# Substitutions in a minibinder against a bacterial response regulator

This site on a bacterial response regulator poses a problem of mixed chemistry. One helix presents nonpolar proline, isoleucine, methionine and leucine side chains right beside glutamates and an aspartate, with a short strand and loops alongside. A binder has to fit a surface where groups that shed water easily sit next to charges that are costly to bury.

Target sequence: MWWAGEDCFGCGALTGPPDLRVMIVEDQPILAMELELVLADAGCDVVGCAMDRPGAFAIADRERPDFALVDVNLLDGLTGPQIAHRLVSDYGAAVVFLTANPEQIPEGFAGALGAVTKPFDEQTIRGVVAFARQFIFHRTVTTAPKRFRLAPWLSTPPEDIAPH

Starting minibinder, 82 residues: PDILNFDFAAQRQSIADASRAGKLDKKEISRRLRLYRDVYKQGEARLAAVPSDGSPEAQRLQRLLQRVTDLVEFLQAVAHGQ

A model of the two together, with the target as the first chain:
């Protein structure tokens, strides 16, 4: 569903991009707070914060996020890749890893778009959001922002990833 | 705001009250998180100015920073349907 046409009751007023609906999966509360504030300032709608796999899937079931920032190592162990895989395959969400341990990301990135290594700054997260918006709403793979490690499967994207 | 004078119990109660009243929308969540970030950053600055990590003052500040962390965790749990 594309925002340009699906809300025709007032849809002519949807000239800007829709709010990116984002879930945070991070077990450190201060870091999750920093992310939520940066994402809100970037015009995202933060629809949930989870600290583990059950929490992530409960939020995904309820909120159906467009995008998620997922840490690899969480309250219930190294479950981030499992969360990312499920979010991509079963919920149709885009995922970016946000982790101190990028070596623990599986070879295929579990279908995620890429990764940011902690620590991060606000500029890096804003760049990730811009990249995600282009990918999700315009099906365009743009130049990866600084400090963003693009997943290998996007380095030579299939023709159907960049439809416009 | 000053972490030494921050009323954690009042903030926790205020979050619970706002949630029960259906008034914890994303604007209110962001407003509260900005307050808690400011208190946390102020507490970090105070801790950084203490000469010794083991001093009673440093230990007090570390405990207060943990209380801010607990309050943030509570807000996020309540706000996101927990």
């Amino acid at each position: 569903m594309w925002w340009a046409g699906e809300d025709c009751f007032g849809c002519g007023a949807l000239t800007g991009p829709p709010d990116l609906r984002v879930m945070i999966v991070e077990d450190q509360p201060i870091l999750a707070m920093e992310l939520e504030l940066v994402l809100a300032d970037a015009g995202c709608d933060v629809v949930g914060c989870a600290m583990d796999r059950p929490g992530a899937f409960a939020i995904a079931d309820r909120e159906r996020p467009d995008f998620a920032l997922v840490d690899v190592n969480l309250l219930d162990g190294l479950t981030g890749p499992q969360i990312a895989h499920r979010l991509v395959s079963d919920y149709g969400a885009a995922v970016v890893f946000l982790t101190a341990n990028p070596e623990q990301i599986p070879e295929g990135f579990a279908g995620a778009l890429g990764a940011v290594t902690k620590p991060f700054d606000e500029q890096t997260i804003r760049g990730v959001v811009a990249f995600a918006r282009q990918f999700i709403f315009h099906r365009t793979v743009t130049t990866a922002p600084k400090r963003f490690r693009l997943a290998p499967w996007l380095s030579t994207p299939p023709e159907d990833i960049a439809p416009h | 705001p000053d972490i030494l004078n921050f009323d954690f119990a009042a903030q926790r109660q205020s979050i619970a009250d706002a949630s029960r009243a259906g008034k914890l929308d994303k604007k209110e969540i962001s407003r509260r998180l900005r307050l808690y970030r400011d208190v946390y950053k102020q507490g970090e600055a105070r801790l950084a100015a203490v000469p010794s990590d083991g001093s009673p003052e440093a230990q007090r500040l570390q405990r207060l920073l943990q209380r801010v962390t607990d309050l943030v965790e509570f807000l996020q749990a309540v706000a996101h349907g927990q």

All structures and binding outcomes here are computed predictions, with no experimental measurement behind them.

The starting binder meets the target with its second and third helices. On helix 2, Leu33, Arg34, Arg37 and Tyr40 lie along the target helix, while Lys26, Arg34 and Lys41 form salt bridges with target Asp45, Asp41 and Glu34, respectively. On helix 3, Thr69, Val72 and Glu73 gather around target Pro29, Gln76 hydrogen-bonds to target Glu36, and His80 reaches the strand. Each candidate is made from the working design, meaning the best design so far, and compared with it.

## Glu73→Ala

Where Glu73→Ala is made, the binder's predicted affinity climbs. The glutamate on helix 3 rests against target Pro29 and Met51, whereas alanine reaches only the proline. Both neighbours are nonpolar, so the likely benefit is that a carboxylate no longer gives up water without a charged partner to compensate. Ala73 is carried forward.

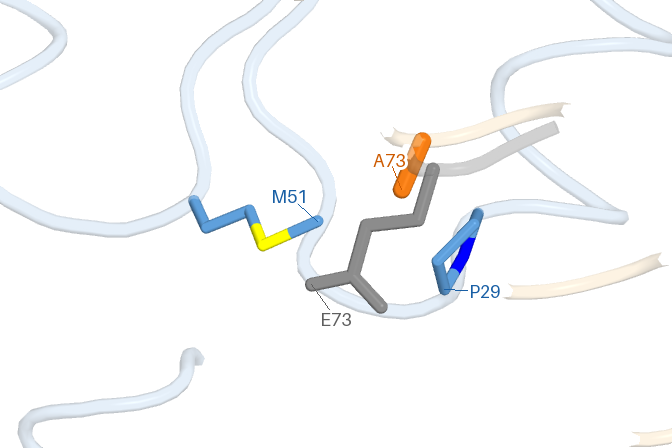
Glu73→Ala beside target Pro29 and Met51, with the old side chain in gray, the new one in orange and target residues in blue. In every panel, a dashed line is a polar contact in that particular model; the text follows the consensus of the predictions, so the two can differ.

## Leu33→Ile + Gln76→Met

The Leu33→Ile + Gln76→Met candidate, set against the working design, is predicted to be a far weaker binder of the target. On helix 2, isoleucine touches target Met33, Glu36 and Leu37, just as leucine does. On helix 3, methionine gives up the glutamine's hydrogen bond to target Glu36, keeps its contact with target Cys49 and adds target Ala32.

The lost hydrogen bond may matter, as may isoleucine's branching near the backbone, which suits a helix less well. Neither substitution is tested alone, so the loss cannot be assigned, and both are dropped.

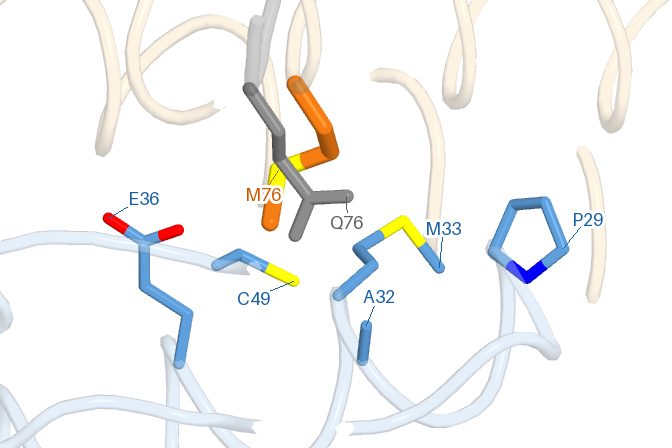
Gln76→Met with target Pro29, Ala32, Met33, Glu36 and Cys49.

## Arg37→Glu

Versus the working design, the Arg37→Glu candidate is expected to be the weaker binder. Either side chain lies across target Met33 and Leu37 from helix 2, but glutamate brings a negative charge close to target Glu34. Repulsion is the plausible cause, and a new contact between binder Gln76 and target Ala32 does not make up for it. Arg37 stays.

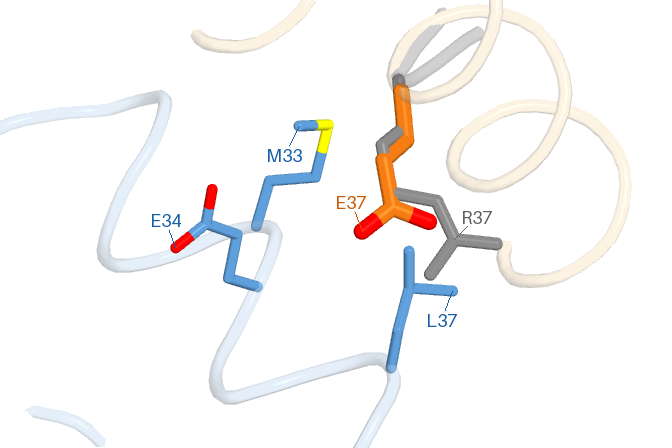
Arg37→Glu with target Met33, Glu34 and Leu37.

## Val72→Met

The computed binding outcome for Val72→Met, with the working design as the point of comparison, is a large loss. Valine on helix 3 sits against target Pro29 and Met33. Methionine keeps target Met33 but trades Pro29 for Ile30, and binder Gln76 now touches target Ala32 and hydrogen-bonds to its backbone.

Since valine and methionine are both nonpolar, shape is the likelier explanation: the compact valine seems to fit a space that the longer, flexible chain does not. Val72 is retained.

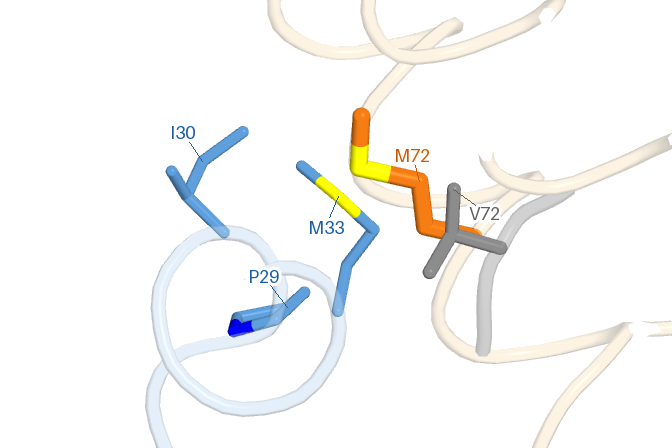
Val72→Met with target Pro29, Ile30 and Met33.

## Gln76→Arg

Where Gln76→Arg is made, modelled affinity falls steeply. Arginine replaces the hydrogen bond to target Glu36 with a salt bridge and lies against target Gly48 as well as Cys49. Farther back along helix 3, however, binder Thr69 loses target Ile30 and binder Ala73 loses target Pro29.

Accommodating the long, charged side chain appears to shift the helix off this nonpolar patch, at a cost that one salt bridge cannot repay. The working design keeps its glutamine.

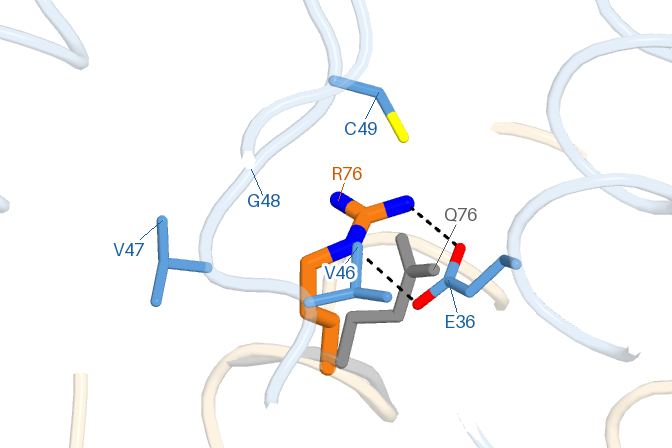
Gln76→Arg, with the old binder laid onto the new pose, beside target Glu36, Val46, Val47, Gly48 and Cys49.

## Arg37→Val + Gln76→Asn

Set against the working design, the Arg37→Val + Gln76→Asn candidate is a much weaker binder in the predictions. Beforehand, binder Arg37 covers target Met33 and Leu37, and binder Gln76 reaches target Glu36 and Cys49. The candidate cannot be placed reliably on the target, so its contacts are unknown. Shortening a side chain on each binding helix could loosen both, but the two effects cannot be separated. Neither substitution is kept.

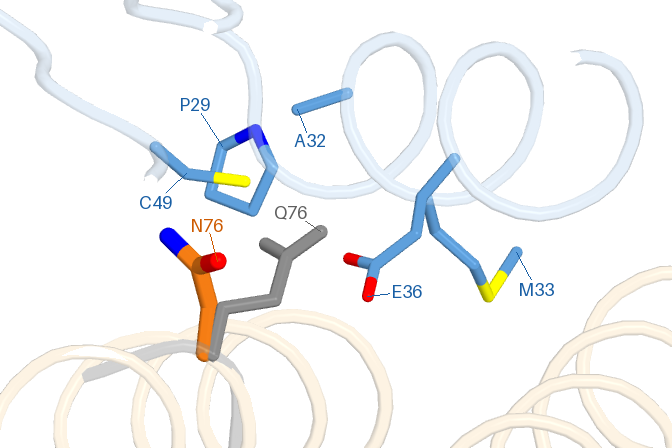
Gln76→Asn, with the candidate laid onto the earlier design's pose, beside target Pro29, Ala32, Met33, Glu36 and Cys49.

## Ala73→Phe

Versus the working design, the Ala73→Phe candidate is predicted to be about as good a binder. Phenylalanine keeps the contact with target Pro29 and restores the one with target Met51 that the starting glutamate makes. A small and a large nonpolar residue thus fare alike, which suggests that losing the charge matters more at this position than filling the space. Ala73 remains.

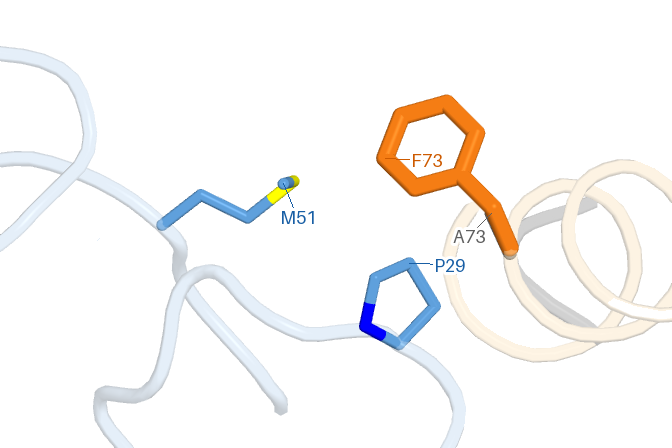
Ala73→Phe with target Pro29 and Met51.

## Arg34→Ala

The predicted binding outcome for Arg34→Ala, relative to the working design, is a loss. This helix 2 arginine both leans on target Leu37 and pairs with target Asp41. Alanine has no charge to offer and only grazes the leucine. Either missing interaction could account for the result, and Arg34 is kept.

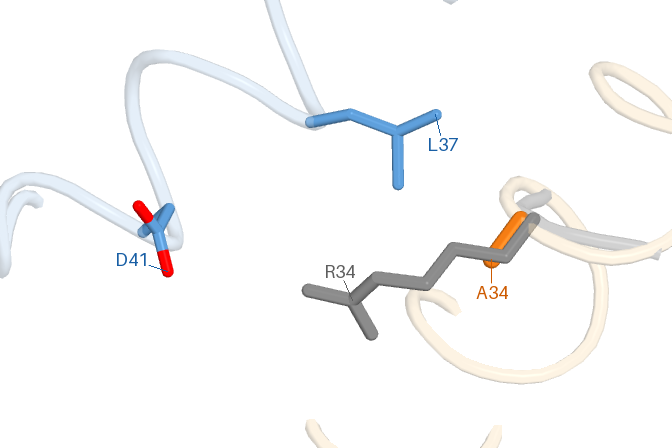
Arg34→Ala with target Leu37 and Asp41.

## Val50→Ala + Gln76→Phe

Where Val50→Ala + Gln76→Phe is made, computed affinity rises. Binder position 50 lies in a loop and has no lasting contact with the target in either form. At position 76, phenylalanine gives up the hydrogen bond to target Glu36 and settles against target Ala32, Met33 and Cys49. Elsewhere, binder Lys26 gains packing against target Asp45, while binder His80 loses touch with target Val46.

A rigid ring covering nonpolar surface is a plausible source of the gain, although the loop substitution may also contribute. Nonpolar character at position 76 is no guarantee, given the earlier candidate containing methionine. Both substitutions enter the working design.

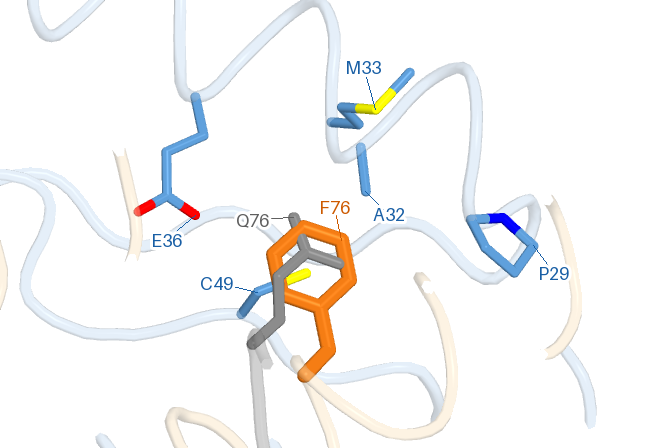
Gln76→Phe with target Pro29, Ala32, Met33, Glu36 and Cys49.

## His80→Tyr

The His80→Tyr candidate, set against the working design, is modelled as a stronger binder of the target. Near the end of helix 3, histidine contacts target Glu36, Gly48 and Cys49, hydrogen-bonds to that glutamate and makes a backbone hydrogen bond to target Arg62. Tyrosine preserves all of this and also reaches target Val47.

The larger ring probably helps by covering more surface beside the strand while still offering the carboxylate a polar partner. Tyr80 is carried forward.

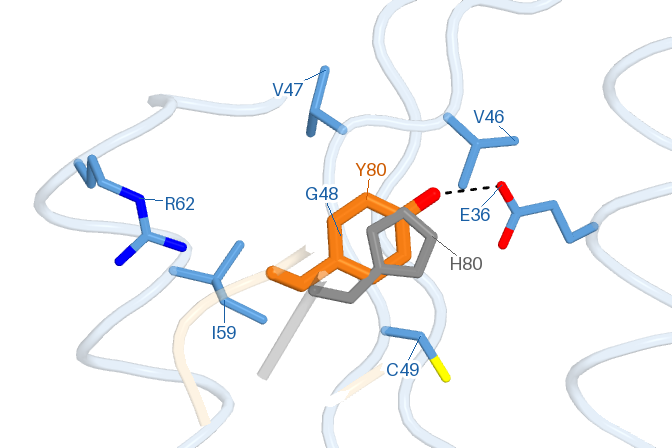
His80→Tyr with target Glu36, Val46, Val47, Gly48, Cys49, Ile59 and Arg62.

## Gln59→Arg + Asp70→Glu

Versus the working design, the Gln59→Arg + Asp70→Glu candidate is expected to bind about equally well. Both positions are on helix 3, and neither engages the target steadily before or after substitution. The added positive charge is presumably too remote from the target's acidic side chains to matter. The pair is not adopted.

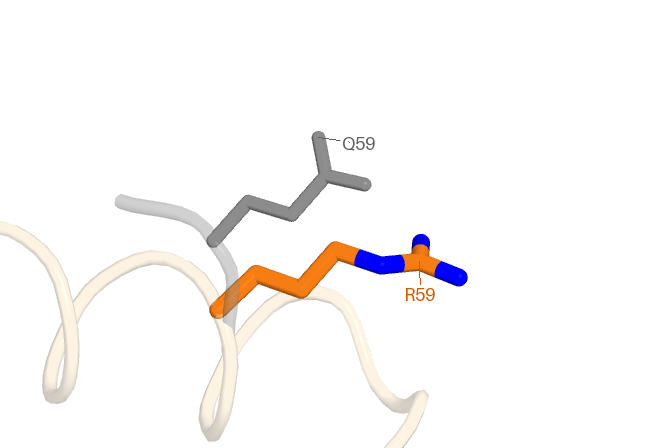
Gln59→Arg, with no target residue close enough to be drawn.

## Gly81→Asn

The modelled binding outcome for Gly81→Asn, compared with the working design, is a wash. In the loop after helix 3, glycine only brushes target Arg62, and asparagine does the same. The added amide apparently finds no useful partner, and Gly81 stays.

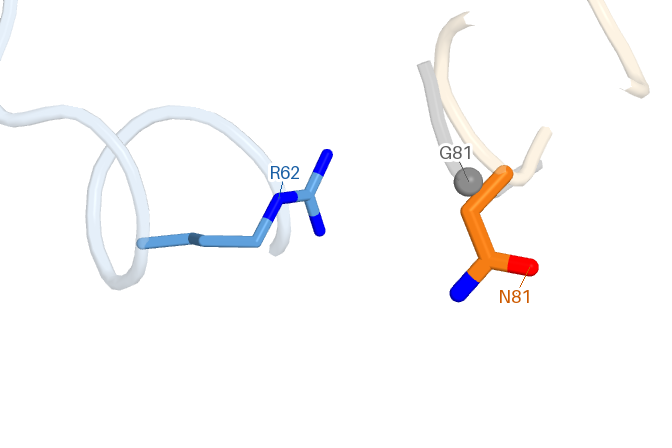
Gly81→Asn with target Arg62.

## Leu64→Phe

Where Leu64→Phe is made, predicted affinity is essentially preserved. Neither side chain at this helix 3 position makes sustained contact with the target, so the aromatic ring has no evident way to add to the interface. Leu64 is retained.

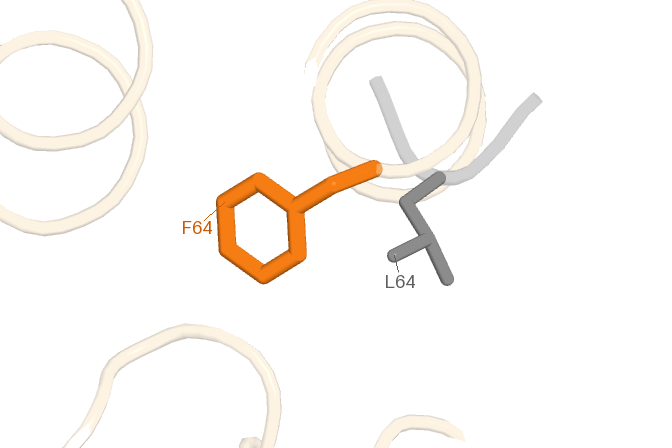
Leu64→Phe, with no target residue near enough to be shown.

## Arg34→Phe

Set against the working design, the Arg34→Phe candidate is computed to be a roughly equivalent binder. Phenylalanine loses the salt bridge to target Asp41 but maintains the contact with target Leu37.

Alanine, tried in an earlier working design, largely gives up both and fares worse. Together, the results suggest that covering the leucine is the main job here, and that a ring's packing can stand in for the charge pair. Arg34 remains in place.

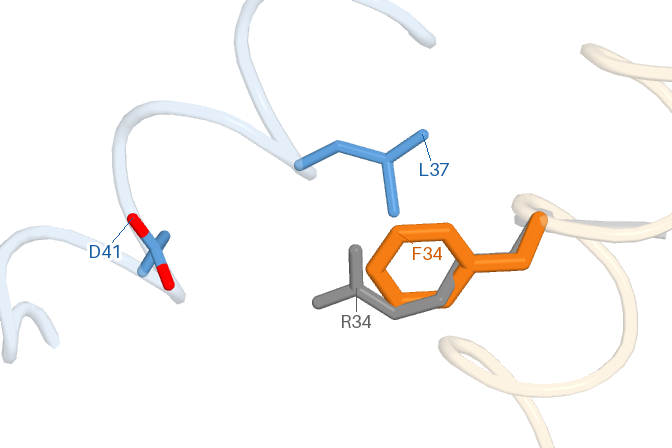
Arg34→Phe with target Leu37 and Asp41.

## Ser30→Asp

Versus the working design, the Ser30→Asp candidate is predicted to be a comparable binder. Serine and aspartate on helix 2 both make only glancing contact with target Leu37 and Ala40. Binder Lys26 loses its packing against target Asp45, at no apparent cost. The new negative charge is probably tolerated because it sits at the rim of the interface. The substitution is not carried forward.

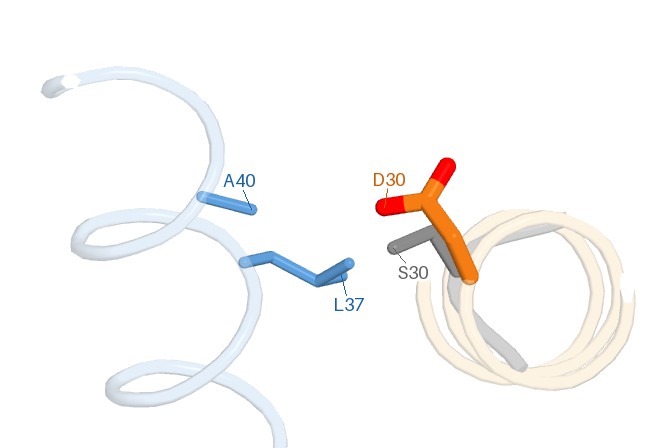
Ser30→Asp with target Leu37 and Ala40.

## The final design

The best design of the series carries Val50→Ala + Glu73→Ala + Gln76→Phe + His80→Tyr. It is predicted to bind far better than the start, and its interface is modelled with confidence.

Final sequence: PDILNFDFAAQRQSIADASRAGKLDKKEISRRLRLYRDVYKQGEARLAAAPSDGSPEAQRLQRLLQRVTDLVAFLFAVAYGQ

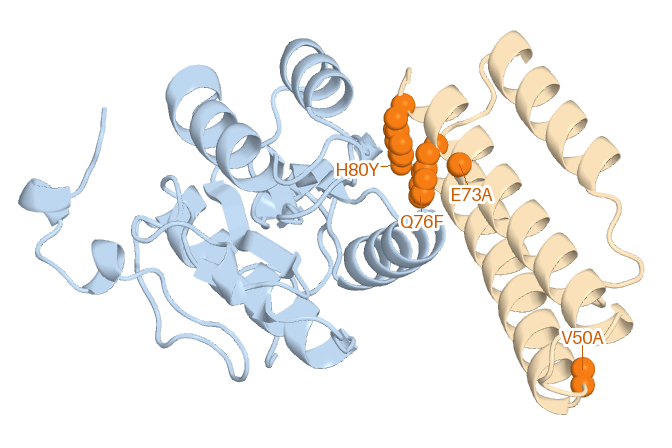
The whole final complex, with the target in pale blue, the binder in pale orange and the side chains that differ from the start as orange spheres.

## What this target wants from a binder

On binder helix 3, the predictions favor an uncharged face against target Pro29, Ile30, Ala32 and Met33. Alongside Thr69, that means a compact valine at position 72 and a nonpolar residue, small or large, at 73. They also favor phenylalanine at 76, although it is tested only together with Val50→Ala, and tyrosine at 80, which lies against the strand while hydrogen-bonding to target Glu36.

On binder helix 2, they favor side chains long enough to cover target Met33 and Leu37: arginine or phenylalanine at 34, and arginine over glutamate at 37. Binder Leu33 and Tyr40 complete the nonpolar contact, and Lys26 and Lys41 pair with target Asp45 and Glu34, though none of these is varied alone.

The predictions argue against glutamate at binder position 37 or 73, alanine at 34, methionine at 72 and arginine at 76. The substitutions tried at positions 30, 59, 64, 70 and 81, at the rim or off the interface, make little difference. Overall, the modelled gains appear to come from well-fitted coverage of the nonpolar surface, with binder carboxylates kept away from the centre of the site.